# Nanobody design against protein-N(pi)-phosphohistidine--D-fructose phosphotransferase

Target sequence, possibly a single domain of the protein: MKIVGVAACITGVAHTYMAQEAIEQECKKRGYDVKVETQGGMGIENELSEDEIAEADVVILAIAIGIEGVERFEDKEDAGLVISLNPAEVVRDPAAIIDRAEKLAS

Starting nanobody, numbered sequentially along the chain: QVQLQESGGGLVQAGGSLRLSCAASGTISSKSAMGWYRQAPGKEREFVATILSRGSTYYADSVKGRFTISRDNAKNTVYLQMNSLKPEDTAVYYCAVEQLLDPFEIYWGQGTQVTVSS

Backbone model:
């Protein structure tokens, strides 16, 4: 399974990395391919390409703010393959979020 | 509430080293991040480094390779080892604890002055 994500927060630079780590660690535990872009105080890091988004089975948007390039996910959104949630929800229980991703992809 | 007490700032010659410490008191989430920001006169506060509860570290580009962050979870203390200091590192350094509570919260220390003379 291939999962891509974006983590974004306005004020806490570490909040973005905490959400990224939570998604990545859970996916790696399950043997999934994962790439998480961050948009925070350091700008855009680990940016997702259009091909990476198209190849993904599910998109996870762990965001507390609007993000640059949200239109990249319109096709996945229309297909019902996007999970949007607050970064804190991902950090609290990443296993539950990846369980939701598995159900969407099945 | 989290209260932060920084120490270790001071005056140092360019090329020198300093080690900052920050002890947190009160209740800290097991998933918190601890880190450092700095603010030079006339500039906005900028991110320096953070360490997540599981040990992952992240640095601003301007300090990579020169600064090392570490934490002691048993003492709720974060450290910043600053090597190869430059005059442009002169700033007030603020300890921060970032917790993903709802709403998002960042707790700040009072700041410690670091002055690097040429």
């Amino acid at each position: 399974m291939k999962i891509v994500g974006v983590a974004a927060c306005i004020t806490g630079v570490a909040h973005t990395y905490m959400a990224q780590e939570a998604i990545e660690q859970e996916c790696k535990k399950r043997g999934y391919d994962v790439k998480v872009e961050t948009q925070g105080g350091m700008g855009i890091e680990n940016e997702l390409s259009e091909d990476e988004i198209a190849e993904a089975d599910v998109v996870i948007l762990a965001i507390a703010i609007g993000i640059e390039g949200v239109e990249r996910f319109e096709d996945k959104e229309d297909a019902g393959l996007v999970i949007s949630l607050n970064p804190a929800e991902v950090v609290r229980d990443p296993a539950a979020i990846i369980d939701r991703a598995e159900k969407l992809a099945s | 509430q989290v209260q932060l007490q920084e120490s270790g700032g001071g005056l140092v010659q360019a090329g020198g080293s300093l080690r900052l410490s920050c002890a947190a008191s009160g209740t800290i989430s097991s998933k918190s991040a601890m880190g450092w920001y700095r603010q030079a006169p006339g500039k906005e506060r900028e991110f320096v480094a953070t360490i997540l509860s599981r040990g992952s570290t992240y640095y601003a580009d301007s300090v990579k390779g020169r600064f090392t962050i570490s934490r002691d979870n048993a003492k709720n203390t974060v450290y910043l080892q600053m090597n190869s200091l430059k005059p442009e590192d002169t700033a007030v350094y603020y300890c921060a604890v970032e917790q993903l509570l709802d709403p998002f919260e960042i707790y700040w220390g009072q700041g410690t002055q670091v002055t690097v003379s040429s």

All structures and binding outcomes described here were computed, and none was measured in an experiment.

## 1. F104->L

The first variant, F104->L in the binder's CDR3, left the modelled interface about as good as before. The phenylalanine ring had rested against target C9, H15, P87 and A88, whereas the smaller leucine made no lasting contact. Why that loss cost so little was unclear. The starting design remained the template, the best design so far and the basis for the next variant.

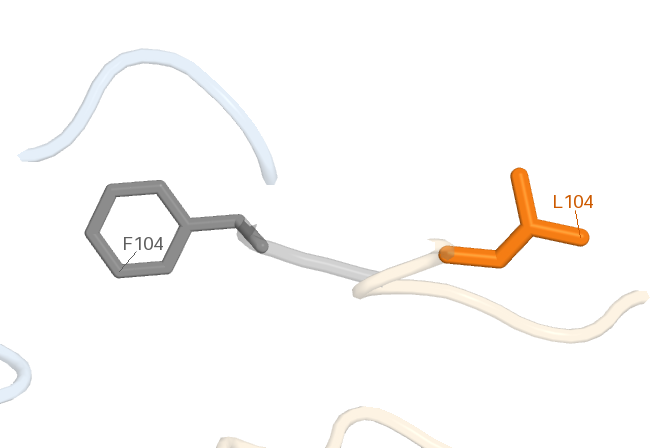
F104->L, with the old binder overlaid on the new pose and no target residue near enough to draw; close-ups show old side chains in gray, new ones in orange and target residues in blue. These views use one predicted model apiece and draw its polar contacts as dashes; the text follows the consensus of the predictions, so the two can differ.

## 2. L52->V

With L52->V in CDR2, the binder was far less likely to bind, by the model. The leucine had lain against Y17, M18 and E21 on a target helix, and the variant could not be placed reliably. Valine is also hydrophobic, but it is shorter and branches next to the backbone, so it probably could not fill the same space.

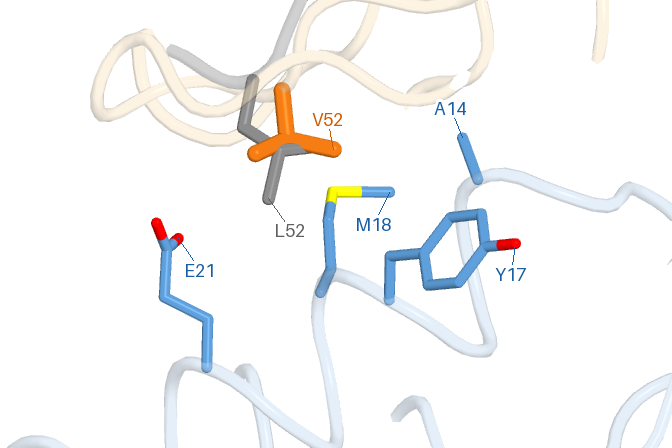
L52->V beside target A14, Y17, M18 and E21.

## 3. F104->Y

The substitution F104->Y was expected to hurt. Tyrosine kept the contact with target H15 and reached T11, but gave up C9, P87 and A88. Elsewhere, binder K31 lost its hydrogen bond to the backbone of target R92, while binder A33 and E98 parted from target M18 and H15, respectively. Since leucine had been tolerated here, the trouble may have been accommodating the added hydroxyl, more than losing the ring's old contacts.

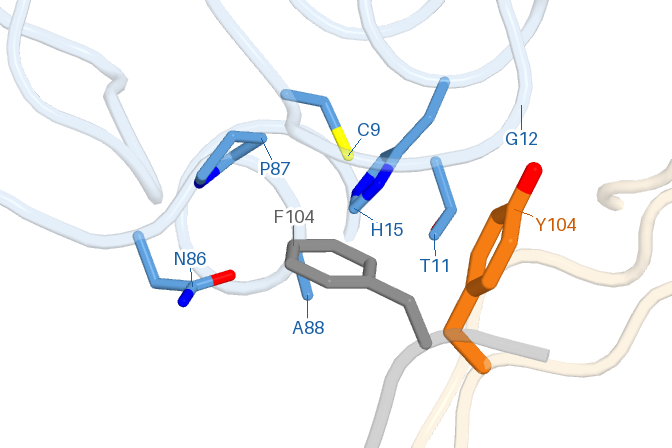
F104->Y among target C9, T11, G12, H15, N86, P87 and A88.

## 4. L52->A and Y58->R

Pairing L52->A with Y58->R in CDR2 made the modelled interface deteriorate sharply, and no dependable pose emerged. Both original residues had touched target Y17. Alanine removed most of the leucine's hydrophobic bulk, while arginine replaced an aromatic ring with a flexible, charged chain. The valine result suggested that shortening position 52 could have been enough, so arginine's share was unknown.

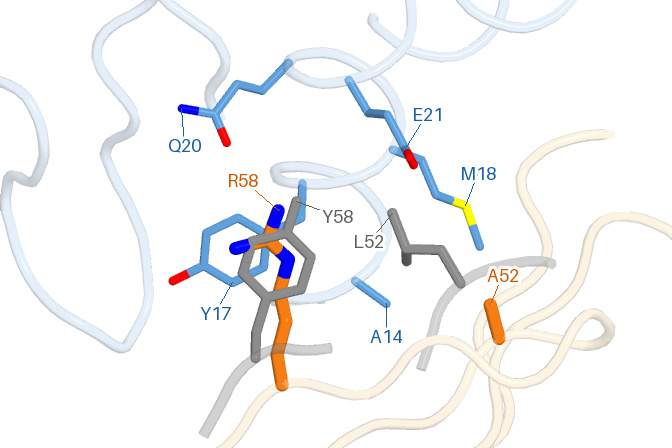
L52->A and Y58->R with target A14, Y17, M18, Q20 and E21.

## 5. K31->S and I106->L

This variant combined K31->S in CDR1 with I106->L in CDR3, and the model rated it less likely to bind. The lysine had leaned on target V91 and hydrogen-bonded to the backbone of V91 and R92; serine only grazed M18 and V91. Leucine did not maintain the isoleucine's contact with target T11, and binder F104 slipped away from target C9 and P87. Losing the lysine's long reach was a plausible cause, though neither substitution was tested alone.

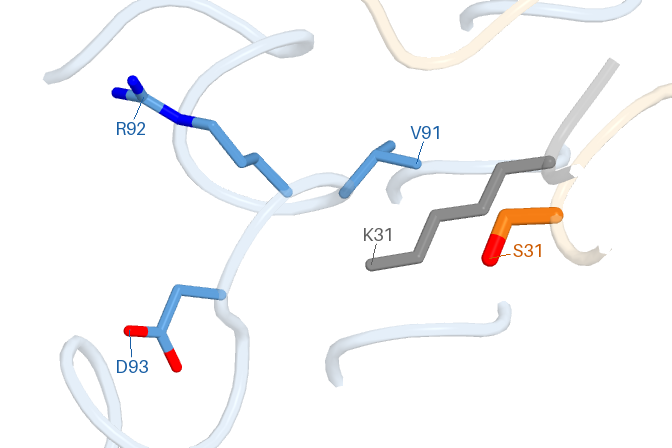
K31->S near target V91, R92 and D93.

## 6. Y58->D and L100->I

Together, Y58->D and L100->I were expected to hurt badly. In the template, L100 of CDR3 sat among target H15, M18, A88 and V91, and binder Y58 met target Y17. The variant had no trustworthy pose. Isoleucine's earlier branch might have fitted the leucine's niche poorly, or the short, charged aspartate might have been a poor partner for a tyrosine ring.

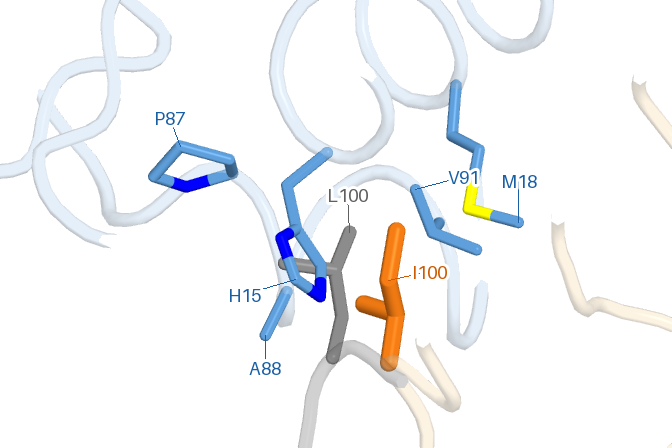
L100->I surrounded by target H15, M18, P87, A88 and V91.

## 7. Y58->L and E105->I

Predicted binding fell steeply with Y58->L and E105->I, and the model could not settle on a placement. Leucine took away the flat ring beside target Y17. Isoleucine put a branched hydrophobic group in CDR3 where glutamate had only brushed target H15. Either could have been responsible, since even a residue with little target contact can influence the shape of a loop.

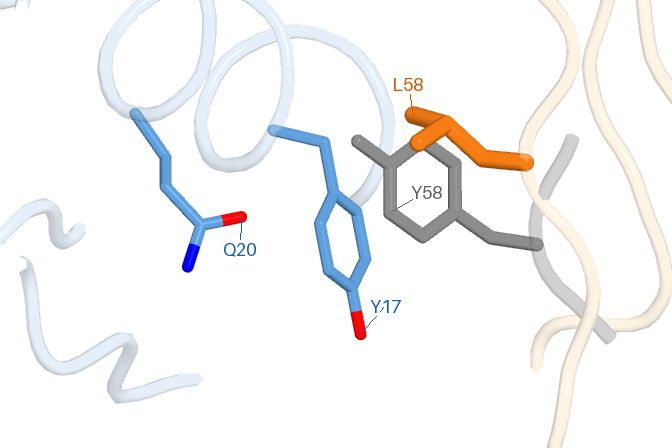
Y58->L next to target Y17 and Q20.

## 8. L52->P

Under L52->P, the modelled interface deteriorated severely. With no reliable pose, nothing could be seen to replace the leucine's contacts with target Y17, M18 and E21. Proline has little reach, lacks a backbone NH and restricts the chain, so it may have disturbed both the packing and the shape of CDR2.

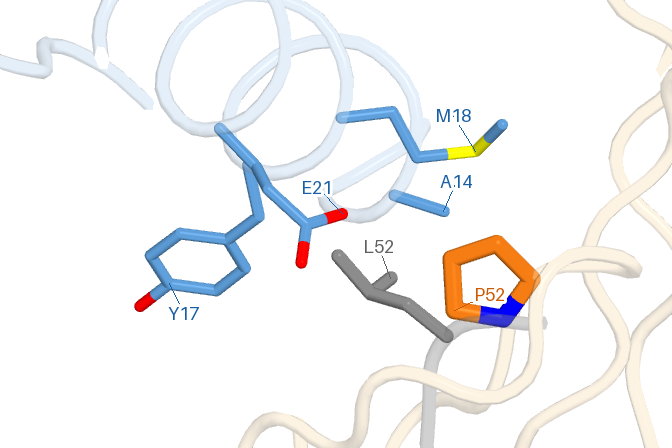
L52->P with target A14, Y17, M18 and E21.

## 9. L52->I and F104->Y

A variant carrying L52->I and F104->Y was less likely to bind, by the model. Its pose was too uncertain to show what became of either the CDR2 contacts around target Y17 or the CDR3 contacts around target P87. Isoleucine preserved leucine's size while changing its shape. However, F104->Y had already been unfavorable alone, so the setback could not be assigned to position 52.

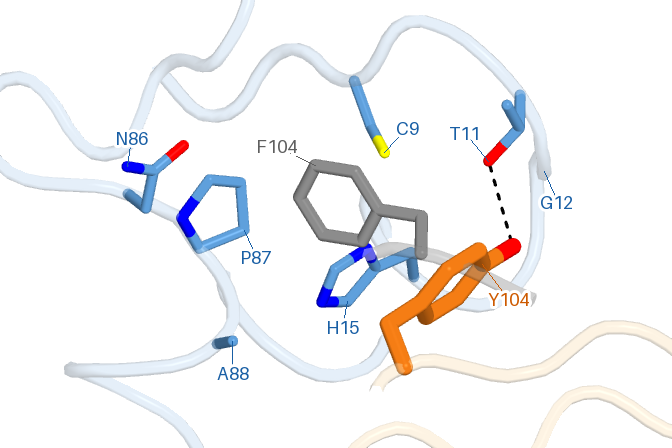
F104->Y alongside target C9, T11, G12, H15, N86, P87 and A88.

## 10. Y58->H

With Y58->H, the modelled interface improved. Histidine lay against target Y17 as tyrosine had, and binder F104 gained a contact with target V91. A smaller, still flat ring may have let the binder settle more comfortably, although the contacts did not establish this. The variant became the new template, and H58 was carried forward.

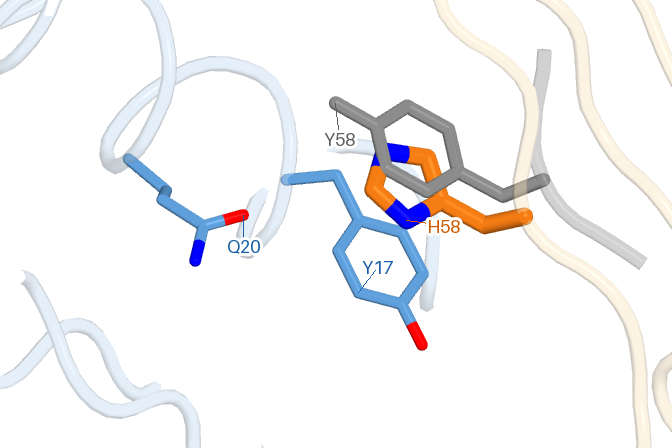
Y58->H beside target Y17 and Q20.

## 11. S32->P and E105->D

The combination of S32->P in CDR1 and E105->D in CDR3 was expected to hurt relative to the H58 template. Proline lost the serine's faint contact with target M18. Aspartate drew against target H15 and hydrogen-bonded to it through its own backbone. Meanwhile, binder L100 moved from target R92 toward H15 and M18, and binder F104 left target H15 and P87. The new hydrogen bond apparently did not offset the other changes, which could have come from either substitution.

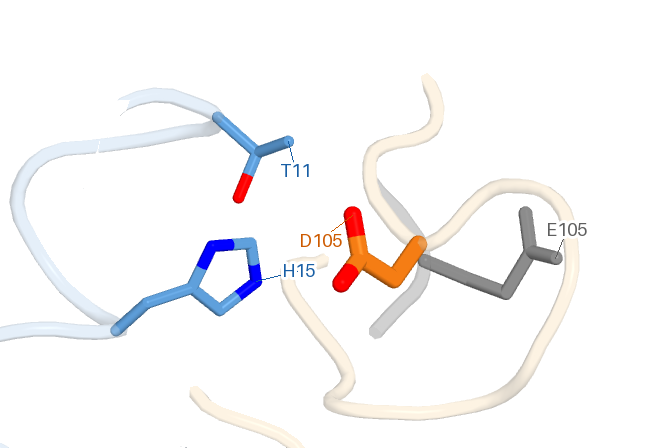
E105->D near target T11 and H15.

## 12. L52->F and F104->Y

By the model, L52->F with F104->Y was much less likely to bind. No credible pose remained in which to follow the old contacts, those of binder L52 with target Y17, M18 and E21 or those of binder F104 with target H15, P87, A88 and V91. Phenylalanine may have been too bulky for a site suited to leucine, but the accompanying tyrosine again clouded the comparison.

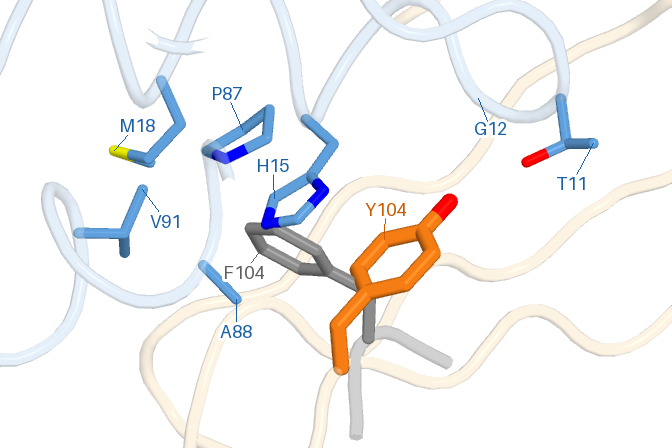
F104->Y amid target T11, G12, H15, M18, P87, A88 and V91.

## 13. E98->T

The modelled interface deteriorated with E98->T in CDR3. Glutamate had nestled against target G12 and A14 and hydrogen-bonded to the backbone of V13 and A14. Threonine touched A14, H15 and M18 but formed neither bond, and binder T50 lost contact with target A14. Backbone NH groups at the start of a helix are good partners for a carboxylate, which probably explained why a shorter, neutral side chain served less well.

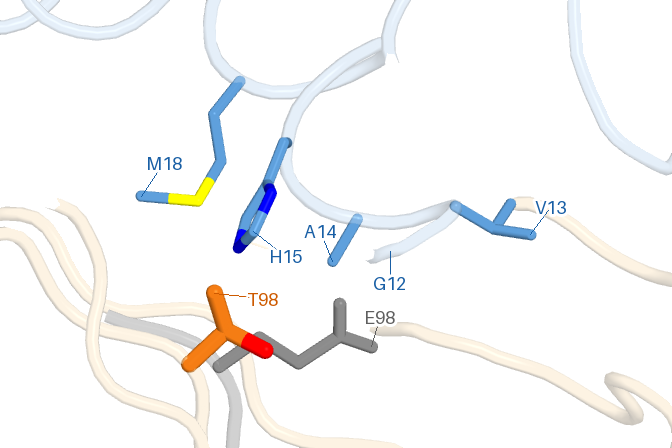
E98->T with target G12, V13, A14, H15 and M18.

## 14. T50->M and H58->L

Introducing T50->M and H58->L into CDR2 caused a large drop in predicted binding and left the pose unresolved. The threonine had fitted against target A14 and Y17, where a longer methionine might have been crowded. Leucine again removed the ring facing Y17. Both variants containing L58 had fared very poorly, but each also carried another substitution.

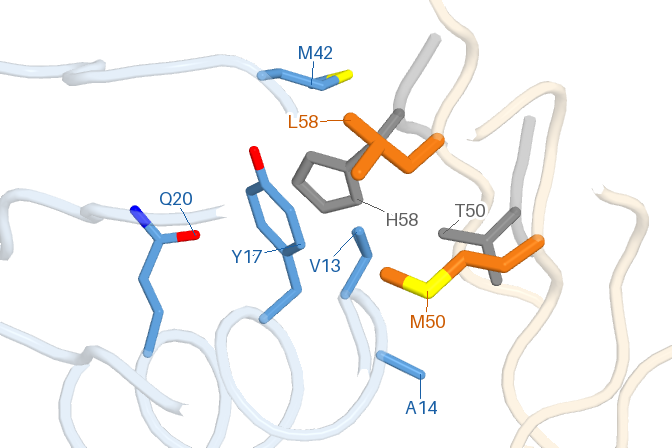
T50->M and H58->L with target V13, A14, Y17, Q20 and M42.

## 15. T50->G

On its own, T50->G was expected to hurt greatly, and it yielded no convincing pose. Glycine removed the side chain that had met target A14 and Y17, perhaps leaving a gap and loosening the binder's strand. Read with the methionine variant, this suggested that position 50 suited a compact side chain.

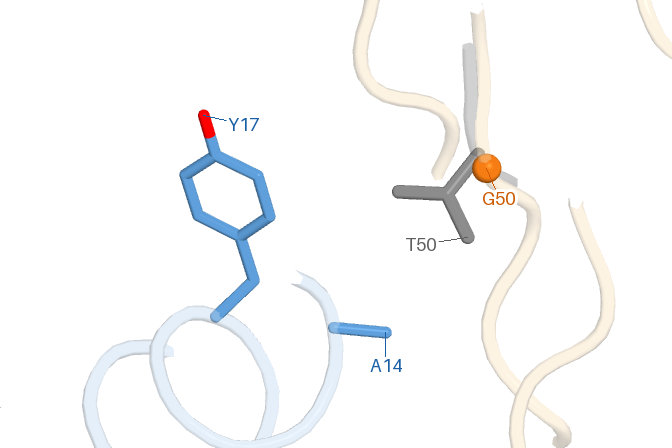
T50->G near target A14 and Y17.

## 16. L101->G and P103->G

The modelled interface improved when L101->G and P103->G were made together in CDR3. Neither original residue had held a stable contact, and each glycine only skimmed target R92. Between them, however, binder D102 gained a hydrogen bond from its backbone to R92. Greater flexibility plausibly let the loop turn toward the target, though neither glycine could be credited separately. Both were kept in the new template.

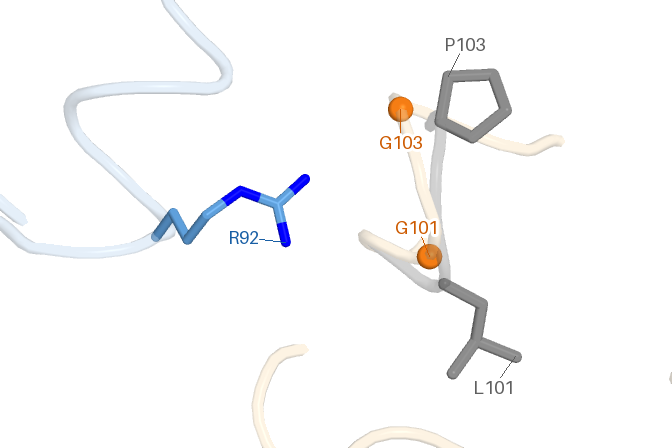
L101->G and P103->G beside target R92.

## The resulting design

The best design overall carried Y58->H, L101->G and P103->G. By the model, it was far more likely to bind than the starting nanobody, although confidence in its interface was only moderate.

Final sequence: QVQLQESGGGLVQAGGSLRLSCAASGTISSKSAMGWYRQAPGKEREFVATILSRGSTHYADSVKGRFTISRDNAKNTVYLQMNSLKPEDTAVYYCAVEQLGDGFEIYWGQGTQVTVSS

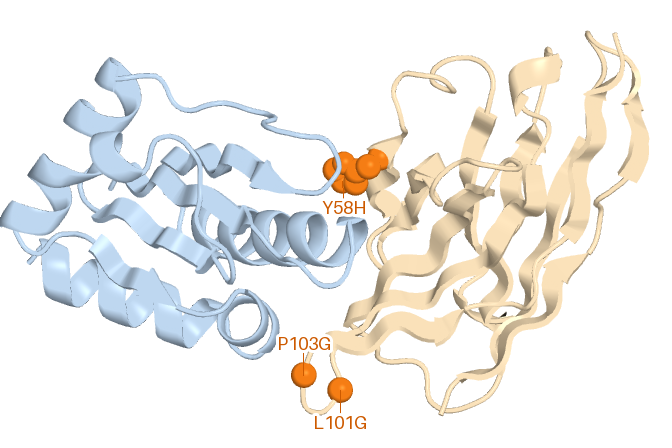
The whole final complex, with the target in pale blue, the binder in pale orange and side chains that differ from the start as orange spheres.

## What the predictions favor

Along the target helix spanning V13 to E21, the predictions favored a close fit: leucine at binder position 52 against Y17, M18 and E21, threonine at 50 against A14, and a flat ring at 58 against Y17, with histidine preferred to tyrosine. At the start of that helix, they favored glutamate at binder position 98, bonding to the V13 and A14 backbone. Binder Y37 and F47 also met target V13, and binder S56 hydrogen-bonded to target E21, but none of these was varied.

Around target P87 to R92, the best design kept K31 for backbone hydrogen bonds and L100 for hydrophobic contact, though both were changed only in paired variants. Position 104 accepted phenylalanine or leucine, and the glycine pair at 101 and 103 was favored, probably for letting D102 reach target R92.

The clearest things to avoid, by the model, were valine or proline at 52, glycine at 50, threonine at 98 and tyrosine at 104. Bulkier residues at 50 or 52 and non-aromatic residues at 58 also looked risky, on the weaker evidence of paired substitutions.